User: The target is the Mss4-like protein from Microdochium.

Target sequence: MASTNQTQEQEAKKSSETYTGGCHCGYIKYSVVLSPPLYEREVNNCNCSVCVRLGYLLLYPEDKDLTWLNGSFERMSRYRFNTKNKDQLFCPKCGTSLAIDFRDCLRERLGKRFYGLSARTIDNVQIGKLNIRDSDGLTEEKPAVDTGGTWWDEEKQEMR

Starting minibinder: QSRRARRARRLAQRLLFRMYNVAHHNGDDDERLDRIDREIRRAARRDPDFARALARLLDRKAR

Predicted starting complex, target first:
Amino acid sequence: MASTNQTQEQEAKKSSETYTGGCHCGYIKYSVVLSPPLYEREVNNCNCSVCVRLGYLLLYPEDKDLTWLNGSFERMSRYRFNTKNKDQLFCPKCGTSLAIDFRDCLRERLGKRFYGLSARTIDNVQIGKLNIRDSDGLTEEKPAVDTGGTWWDEEKQEMR
Amino acid sequence: QSRRARRARRLAQRLLFRMYNVAHHNGDDDERLDRIDREIRRAARRDPDFARALARLLDRKAR
Repeated sequence: MASTNQTQEQEAKKSSETYTGGCHCGYIKYSVVLSPPLYEREVNNCNCSVCVRLGYLLLYPEDKDLTWLNGSFERMSRYRFNTKNKDQLFCPKCGTSLAIDFRDCLRERLGKRFYGLSARTIDNVQIGKLNIRDSDGLTEEKPAVDTGGTWWDEEKQEMR
Repeated sequence: QSRRARRARRLAQRLLFRMYNVAHHNGDDDERLDRIDREIRRAARRDPDFARALARLLDRKAR
């Protein structure tokens, strides 16, 4: 009986937890359910040019587990590049990068809509406790393509 | 067994991160995404520990 209670408590602590987060100024707020909890899952540190510039440490919650609060989804500005079929979501007031909205990019292959959510934006996050995994998005898939710095056309004064 | 399960989870997580990276960085490269997807499906067919780890990472029912 006591052994069962300890096991159930340990499993409950590891099953899922709800976190809040948002941008620095508070204009963007969200709630996210993570299963397993934040410090018990791998966090992706990709070296590709957009992730490095935005400082992303990424979690990949399913759409149903991420709730944008106070109309925050519509409040965010969106950066699109290359194929323009996903959104880099950021706060237009303070500049905080929140997430990637993958939209339909992965739905056929993985069966669900996902976000790439910045763990940096979770309230009270202790970065040093994250299980960070470095990944080589820059060169691992061949042929390697790095298009950082190429999307603004200076001569035409427009995005490519 | 626990060692095998950990190895399978690491591999499943690594393959998923590869897919997320391609989708994010080059989003439109269906050939690369399809290659990774085939690799994931092959691994799941060959290794029940991988299949269970993948299902857990994607919050799916094991099937």

Model: All structures and binding effects discussed here are computed predictions rather than measurements.

User: Is the binder predicted to be worse after R14Q+N21Q+G27A+D30E than at the start?

Model: Yes, it is predicted to bind far worse. In binder helix 1, Asn21 hydrogen-bonds to target Asn44 and Ser135 and rests against Cys46 and Gly137. The longer Gln21 keeps only the Ser135 bond, suggesting a poor fit. Nearby Gln14 loses a faint contact, while in the binder's loop Ala27 only grazes the target and Glu30 preserves a salt bridge to target Arg109. No substitution can be blamed alone.

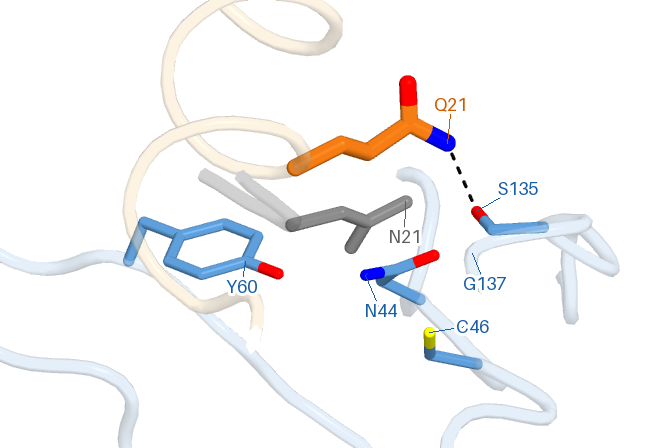
N21Q near target Asn44 and Ser135, with the old side chain gray, the new one orange and target residues blue. Dashes in these pictures mark polar contacts in a single prediction; the discussion ignores those that don't recur across predictions.

User: Classify A23G as affinity-enhancing, affinity-reducing or neutral in the predictions.

Model: Affinity-reducing, as modelled. The methyl of Ala23, in binder helix 1, nestles against target Phe102 and Leu106. Glycine keeps the backbone hydrogen bond to target Lys86 but gives up that nonpolar contact, and may also loosen the helix.

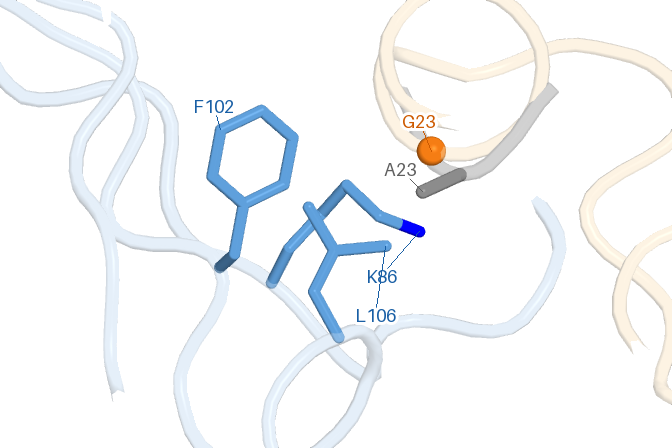
A23G beside target Lys86, Phe102 and Leu106.

User: Does R56E weaken predicted binding?

Model: No, predicted binding looks unaffected. Neither arginine nor glutamate at this helix 3 position engages the target steadily, which probably explains why the charge reversal is tolerated. The starting design remains the current lead.

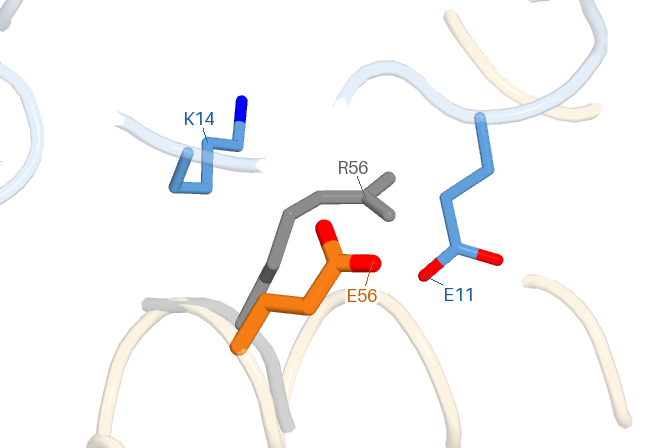
R56E with target Glu11 and Lys14.

User: Should the R14K design bind worse than the current lead?

Model: No, it should bind about the same. Arg14 in binder helix 1 only brushes target Glu140. Lysine keeps the positive charge and is similarly peripheral, grazing target Glu140 and Arg133.

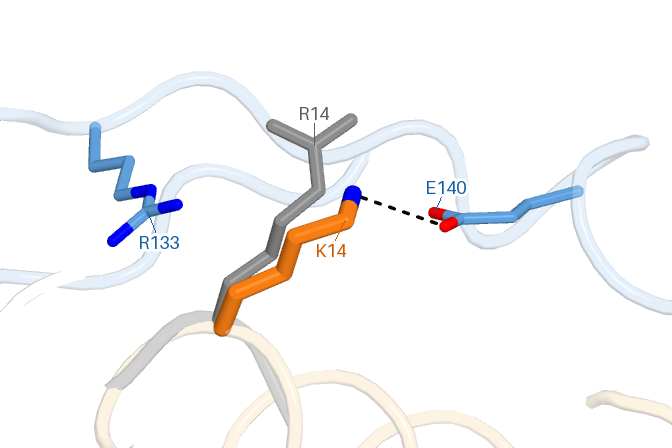
R14K near target Arg133 and Glu140.

User: Is the binder expected to be worse after R18K?

Model: Yes, it is expected to bind worse. Arg18, a turn further along binder helix 1, forms salt bridges with target Glu140 and Glu141, whereas lysine hardly reaches Glu140. Charge alone seems insufficient: arginine's longer reach and broad guanidinium group probably suit this acidic loop.

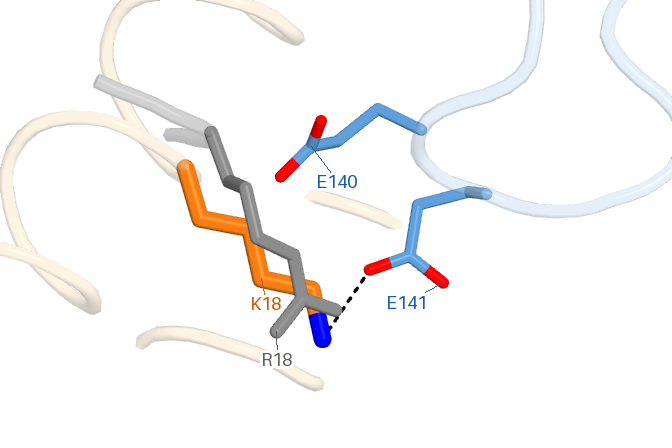
R18K beside target Glu140 and Glu141.

User: How would you classify the predicted effect of H24Y+N26Q+L58I+R60W?

Model: Neutral in the prediction, so it is not kept. In binder helix 1, Tyr24 retains histidine's hydrogen bond to target Gln88 and adds contact with Val50, Cys51 and Phe81. In the following loop, Gln26 reaches the target backbone at Gly137, Leu138 and Val145, where asparagine made only glancing contact. Near the binder's C-terminus, Ile58 and Trp60 lose hydrogen bonds to the backbone of target Lys112 and Leu110. Gains and losses may cancel.

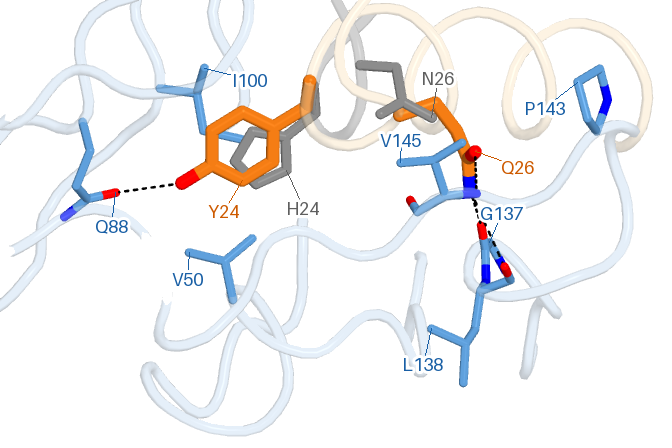
H24Y and N26Q with target Val50, Gln88, Gly137 and Val145.

User: Does R18Y+Y20W+D28N+I36V weaken binding in the model?

Model: Yes, modelled binding is much weaker. In binder helix 1, Tyr18 replaces the salt bridges with a hydrogen bond to target Glu140, and Trp20 trades target Leu106 for Phe114. Loop residue Asn28 moves from target Thr83 to Lys86, and the smaller Val36 in helix 2 loses target Glu141. Losing Arg18 plausibly contributes, given R18K.

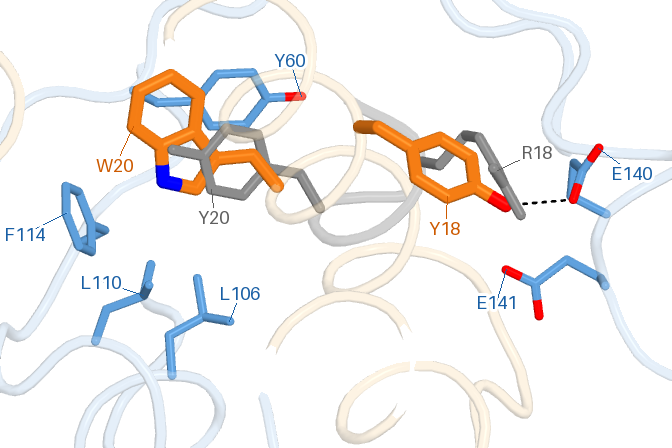
Y20W and R18Y with target Tyr60, Leu106, Phe114 and Glu140.

User: Would you expect R9H+Y20M+V22R+H25I to bind worse than the current lead?

Model: Yes, it should bind far worse. All these positions lie in binder helix 1. His9 loses arginine's salt bridge to target Glu42, Met20 exchanges target Leu106 for Phe114, and Ile25 leaves target Cys48 for Gly137. Arg22 meets target Glu141, as valine did. The binder also shifts on the target, so the cause is hard to assign.

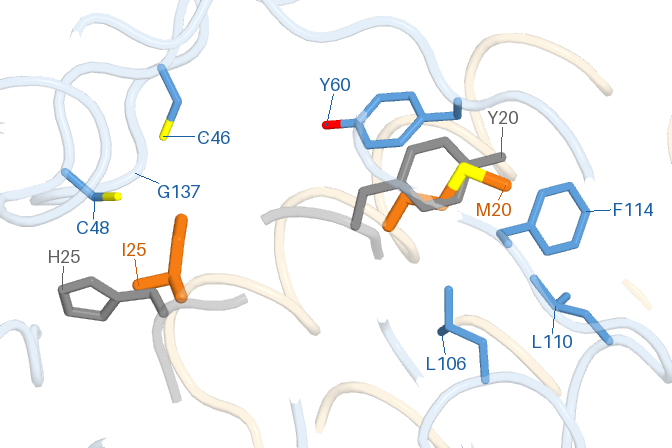
Y20M and H25I with target Cys48, Tyr60, Phe114 and Gly137.

User: Does the binder come out worse after F17T+H25L+N26Q+D28Y?

Model: Yes, its computed binding is far worse, and it sits differently. Phe17 in binder helix 1 spreads across target Glu42, Val43, Asn44, Tyr60 and Arg133, a surface that little threonine cannot cover. Leu25 still touches target Cys48, while in the binder's loop Gln26 meets target Val50 and Phe81, and Tyr28 swaps target Thr83 for a backbone hydrogen bond with Asn82. The missing aromatic ring is a likely culprit, though it is not isolated.

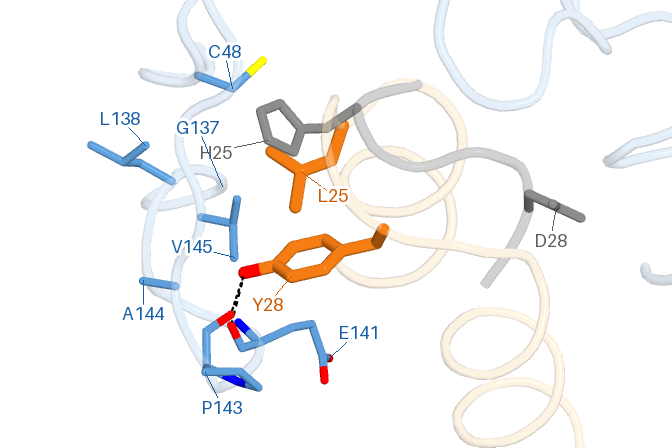
H25L and D28Y with target Cys48, Glu141 and Val145.

User: Is I36L predicted to enhance affinity, reduce it or leave it alone?

Model: It is predicted to reduce affinity sharply. Ile36 in binder helix 2 leans on target Glu141, and leucine, the same size but branched differently, makes no lasting contact. Shape may matter here, although this small loss does not fully explain so large a drop.

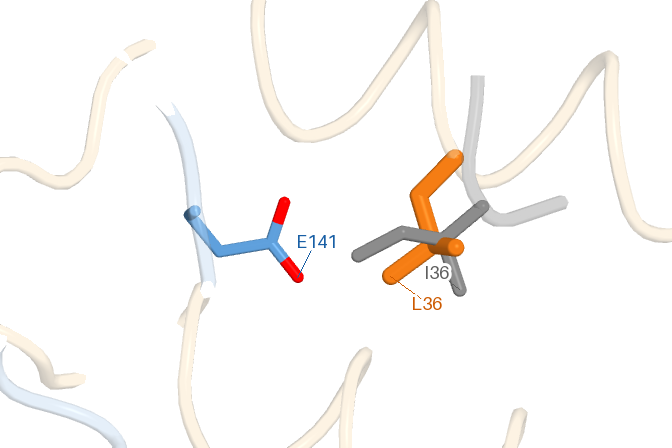
I36L beside target Glu141.

User: Does D28P weaken computed binding?

Model: No, it strengthens computed binding, and this design becomes the current lead. Asp28, in the loop after binder helix 1, touched target Thr83. Pro28 instead lies against target Cys105 and makes a backbone hydrogen bond with Arg109. Binder His25 and Asn26 gain backbone hydrogen bonds with target Asn82 and Lys86, although binder Asp30 loses its salt bridge and His24 some contacts. Proline's rigidity may hold the loop in a better-fitting shape.

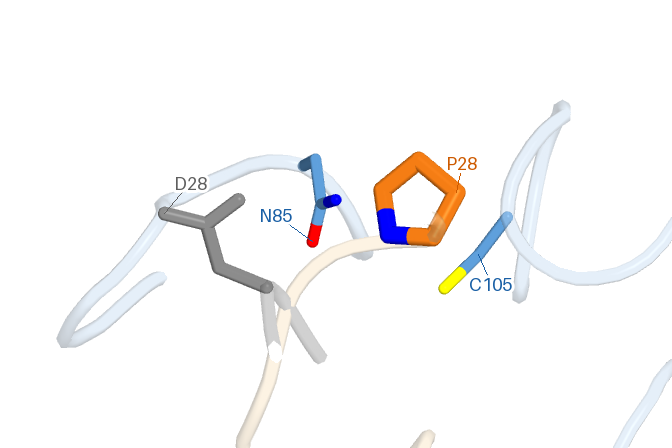
D28P near target Asn85 and Cys105, with the old binder laid onto the new pose.

User: Should F17N+Y20S+R32I+R60M bind worse than the current lead?

Model: Yes, it should bind far worse, and no reliable bound arrangement emerges. The substitutions remove the helix 1 rings of Phe17 and Tyr20, which flank target Tyr60, along with helix 2's Arg32, which hydrogen-bonds to the backbone of target Pro143. Arg60, in the binder's tail, was marginal. Small polar residues probably cannot replace the rings, but their contacts are unknown.

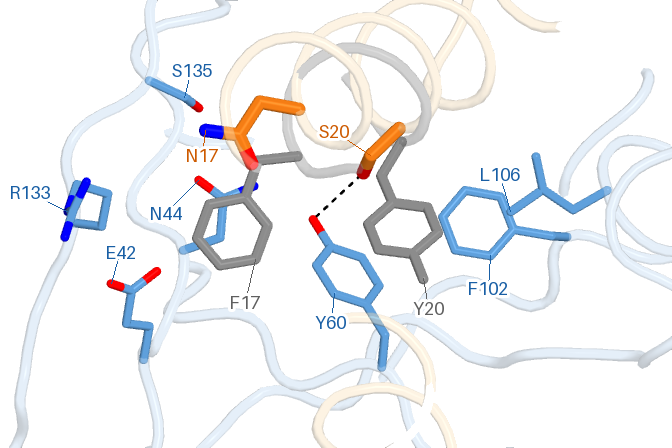
F17N and Y20S with target Asn44, Tyr60 and Leu106.

User: Is the binder predicted to be worse after N26D?

Model: Yes, it is predicted to bind far worse. This loop residue's backbone hydrogen bond moves from target Lys86 to Asn82. Elsewhere, binder Phe17 loses target Val43 and Tyr60, and binder Arg18 loses its salt bridge to Glu140. Aspartate adds negative charge and lacks an amide donor, which may unsettle the loop and the adjoining helix.

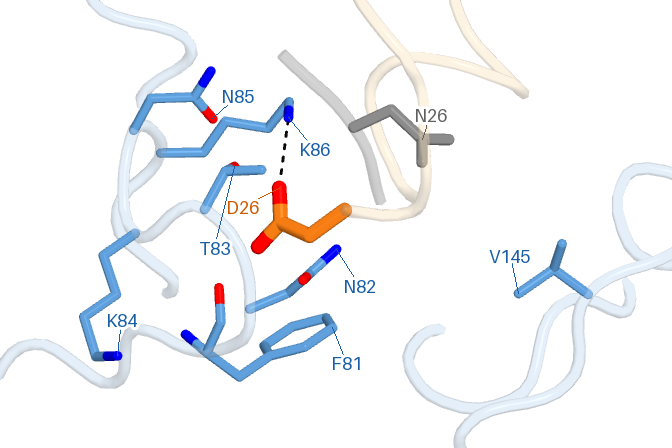
N26D near target Asn82, Lys86 and Val145.

User: Classify the expected effect of Y20S+A23G+H24Y+R32Q on affinity.

Model: Strongly affinity-reducing in the prediction, with no dependable placement on the target. Ser20 and Gly23 strip binder helix 1 of groups that covered target Tyr60, Phe102 and Leu106, a plausible cause given A23G alone. Tyr24 replaces the histidine bonded to target Gln88, and Gln32 shortens a helix 2 side chain that lay along target Glu141 and Val145. Their separate effects are unresolved.

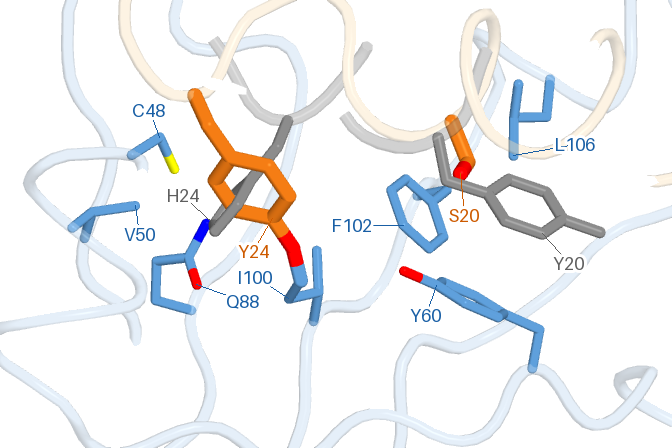
H24Y and Y20S with target Tyr60, Gln88, Phe102 and Leu106.

User: Does D59R weaken modelled binding?

Model: No, modelled binding looks unaffected, so the current lead stays. In the binder's tail, Asp59 pairs with target Lys14 and Lys64 but sits near Glu62 and Asp65. Arginine pairs with those acids and faces Lys64's like charge instead. Both keep a backbone hydrogen bond with target Lys112. This mixed patch seems to accept either charge.

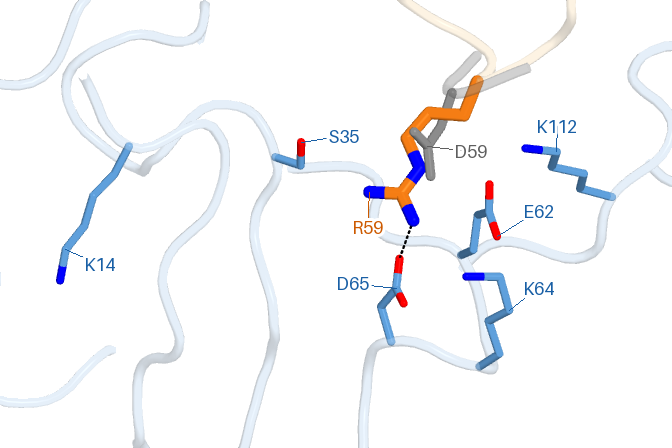
D59R among target Lys14, Glu62, Lys64 and Asp65.

User: Should R3P+R14A+Y20F+N26Q bind worse than the current lead?

Model: No, it should bind better, and it becomes the current lead. In binder helix 1, Phe20 sheds tyrosine's hydroxyl, keeps target Tyr60 and Leu106, and trades Leu110 for Phe102 and Phe114, a good match for a nonpolar ring. Loop residue Gln26 keeps the backbone bond with target Lys86 and adds hydrogen bonds to Asn82 and the Val145 backbone. Position 3 stays clear of the target, and Ala14 gives up a salt bridge that arginine had formed with target Glu140. Phe20 and Gln26 may supply the gain, but neither is isolated, and N26Q also appears in designs predicted to be neutral or far worse.

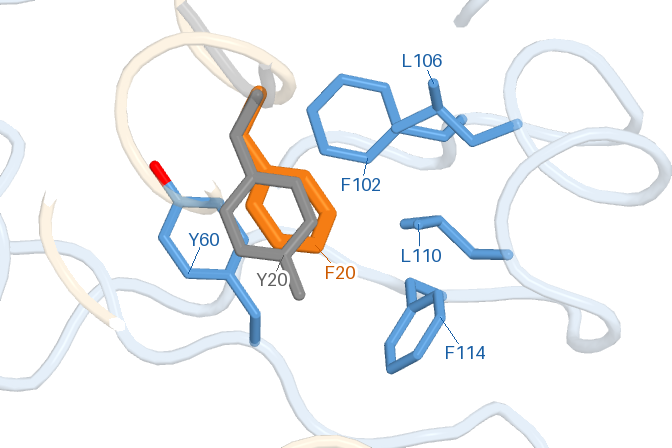
Y20F among target Tyr60, Phe102, Leu106 and Phe114.

User: Which design is best overall, and what does this target want?

Model: The best is R3P+R14A+Y20F+N26Q+D28P, predicted to bind far better than the start, with a confidently modelled interface.

Final sequence: QSPRARRARRLAQALLFRMFNVAHHQGPDDERLDRIDREIRRAARRDPDFARALARLLDRKAR

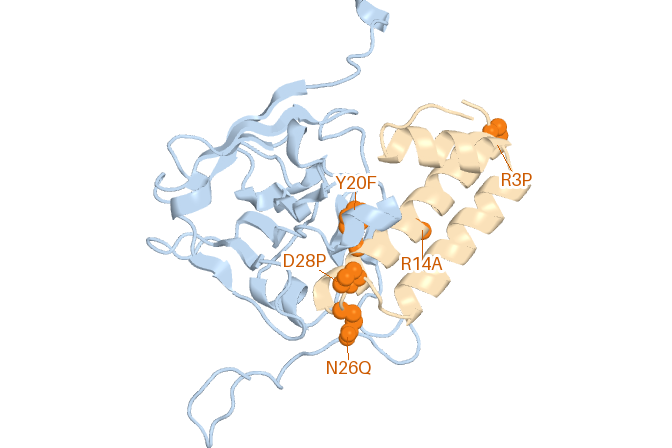
The final complex, with the target pale blue, the binder pale orange and side chains differing from the start as orange spheres.

The predictions favor an interface carried by binder helix 1 and the following loop. Single substitutions support Arg18 at the target's acidic Glu140 and Glu141 loop, Ala23's methyl against target Phe102 and Leu106, a rigid proline at binder position 28, and Ile36 in helix 2 against target Glu141. Combined substitutions more tentatively favor phenylalanines at binder positions 17 and 20 around target Tyr60, a short amide at 21 for target Asn44 and Ser135, and a neutral amide at 26. Binder positions 14, 56 and 59 look permissive.

The predictions argue against shrinking the aromatic rings, glycine at 23 and aspartate at 26. They also warn that seemingly conservative substitutions, such as R18K and I36L, can be costly.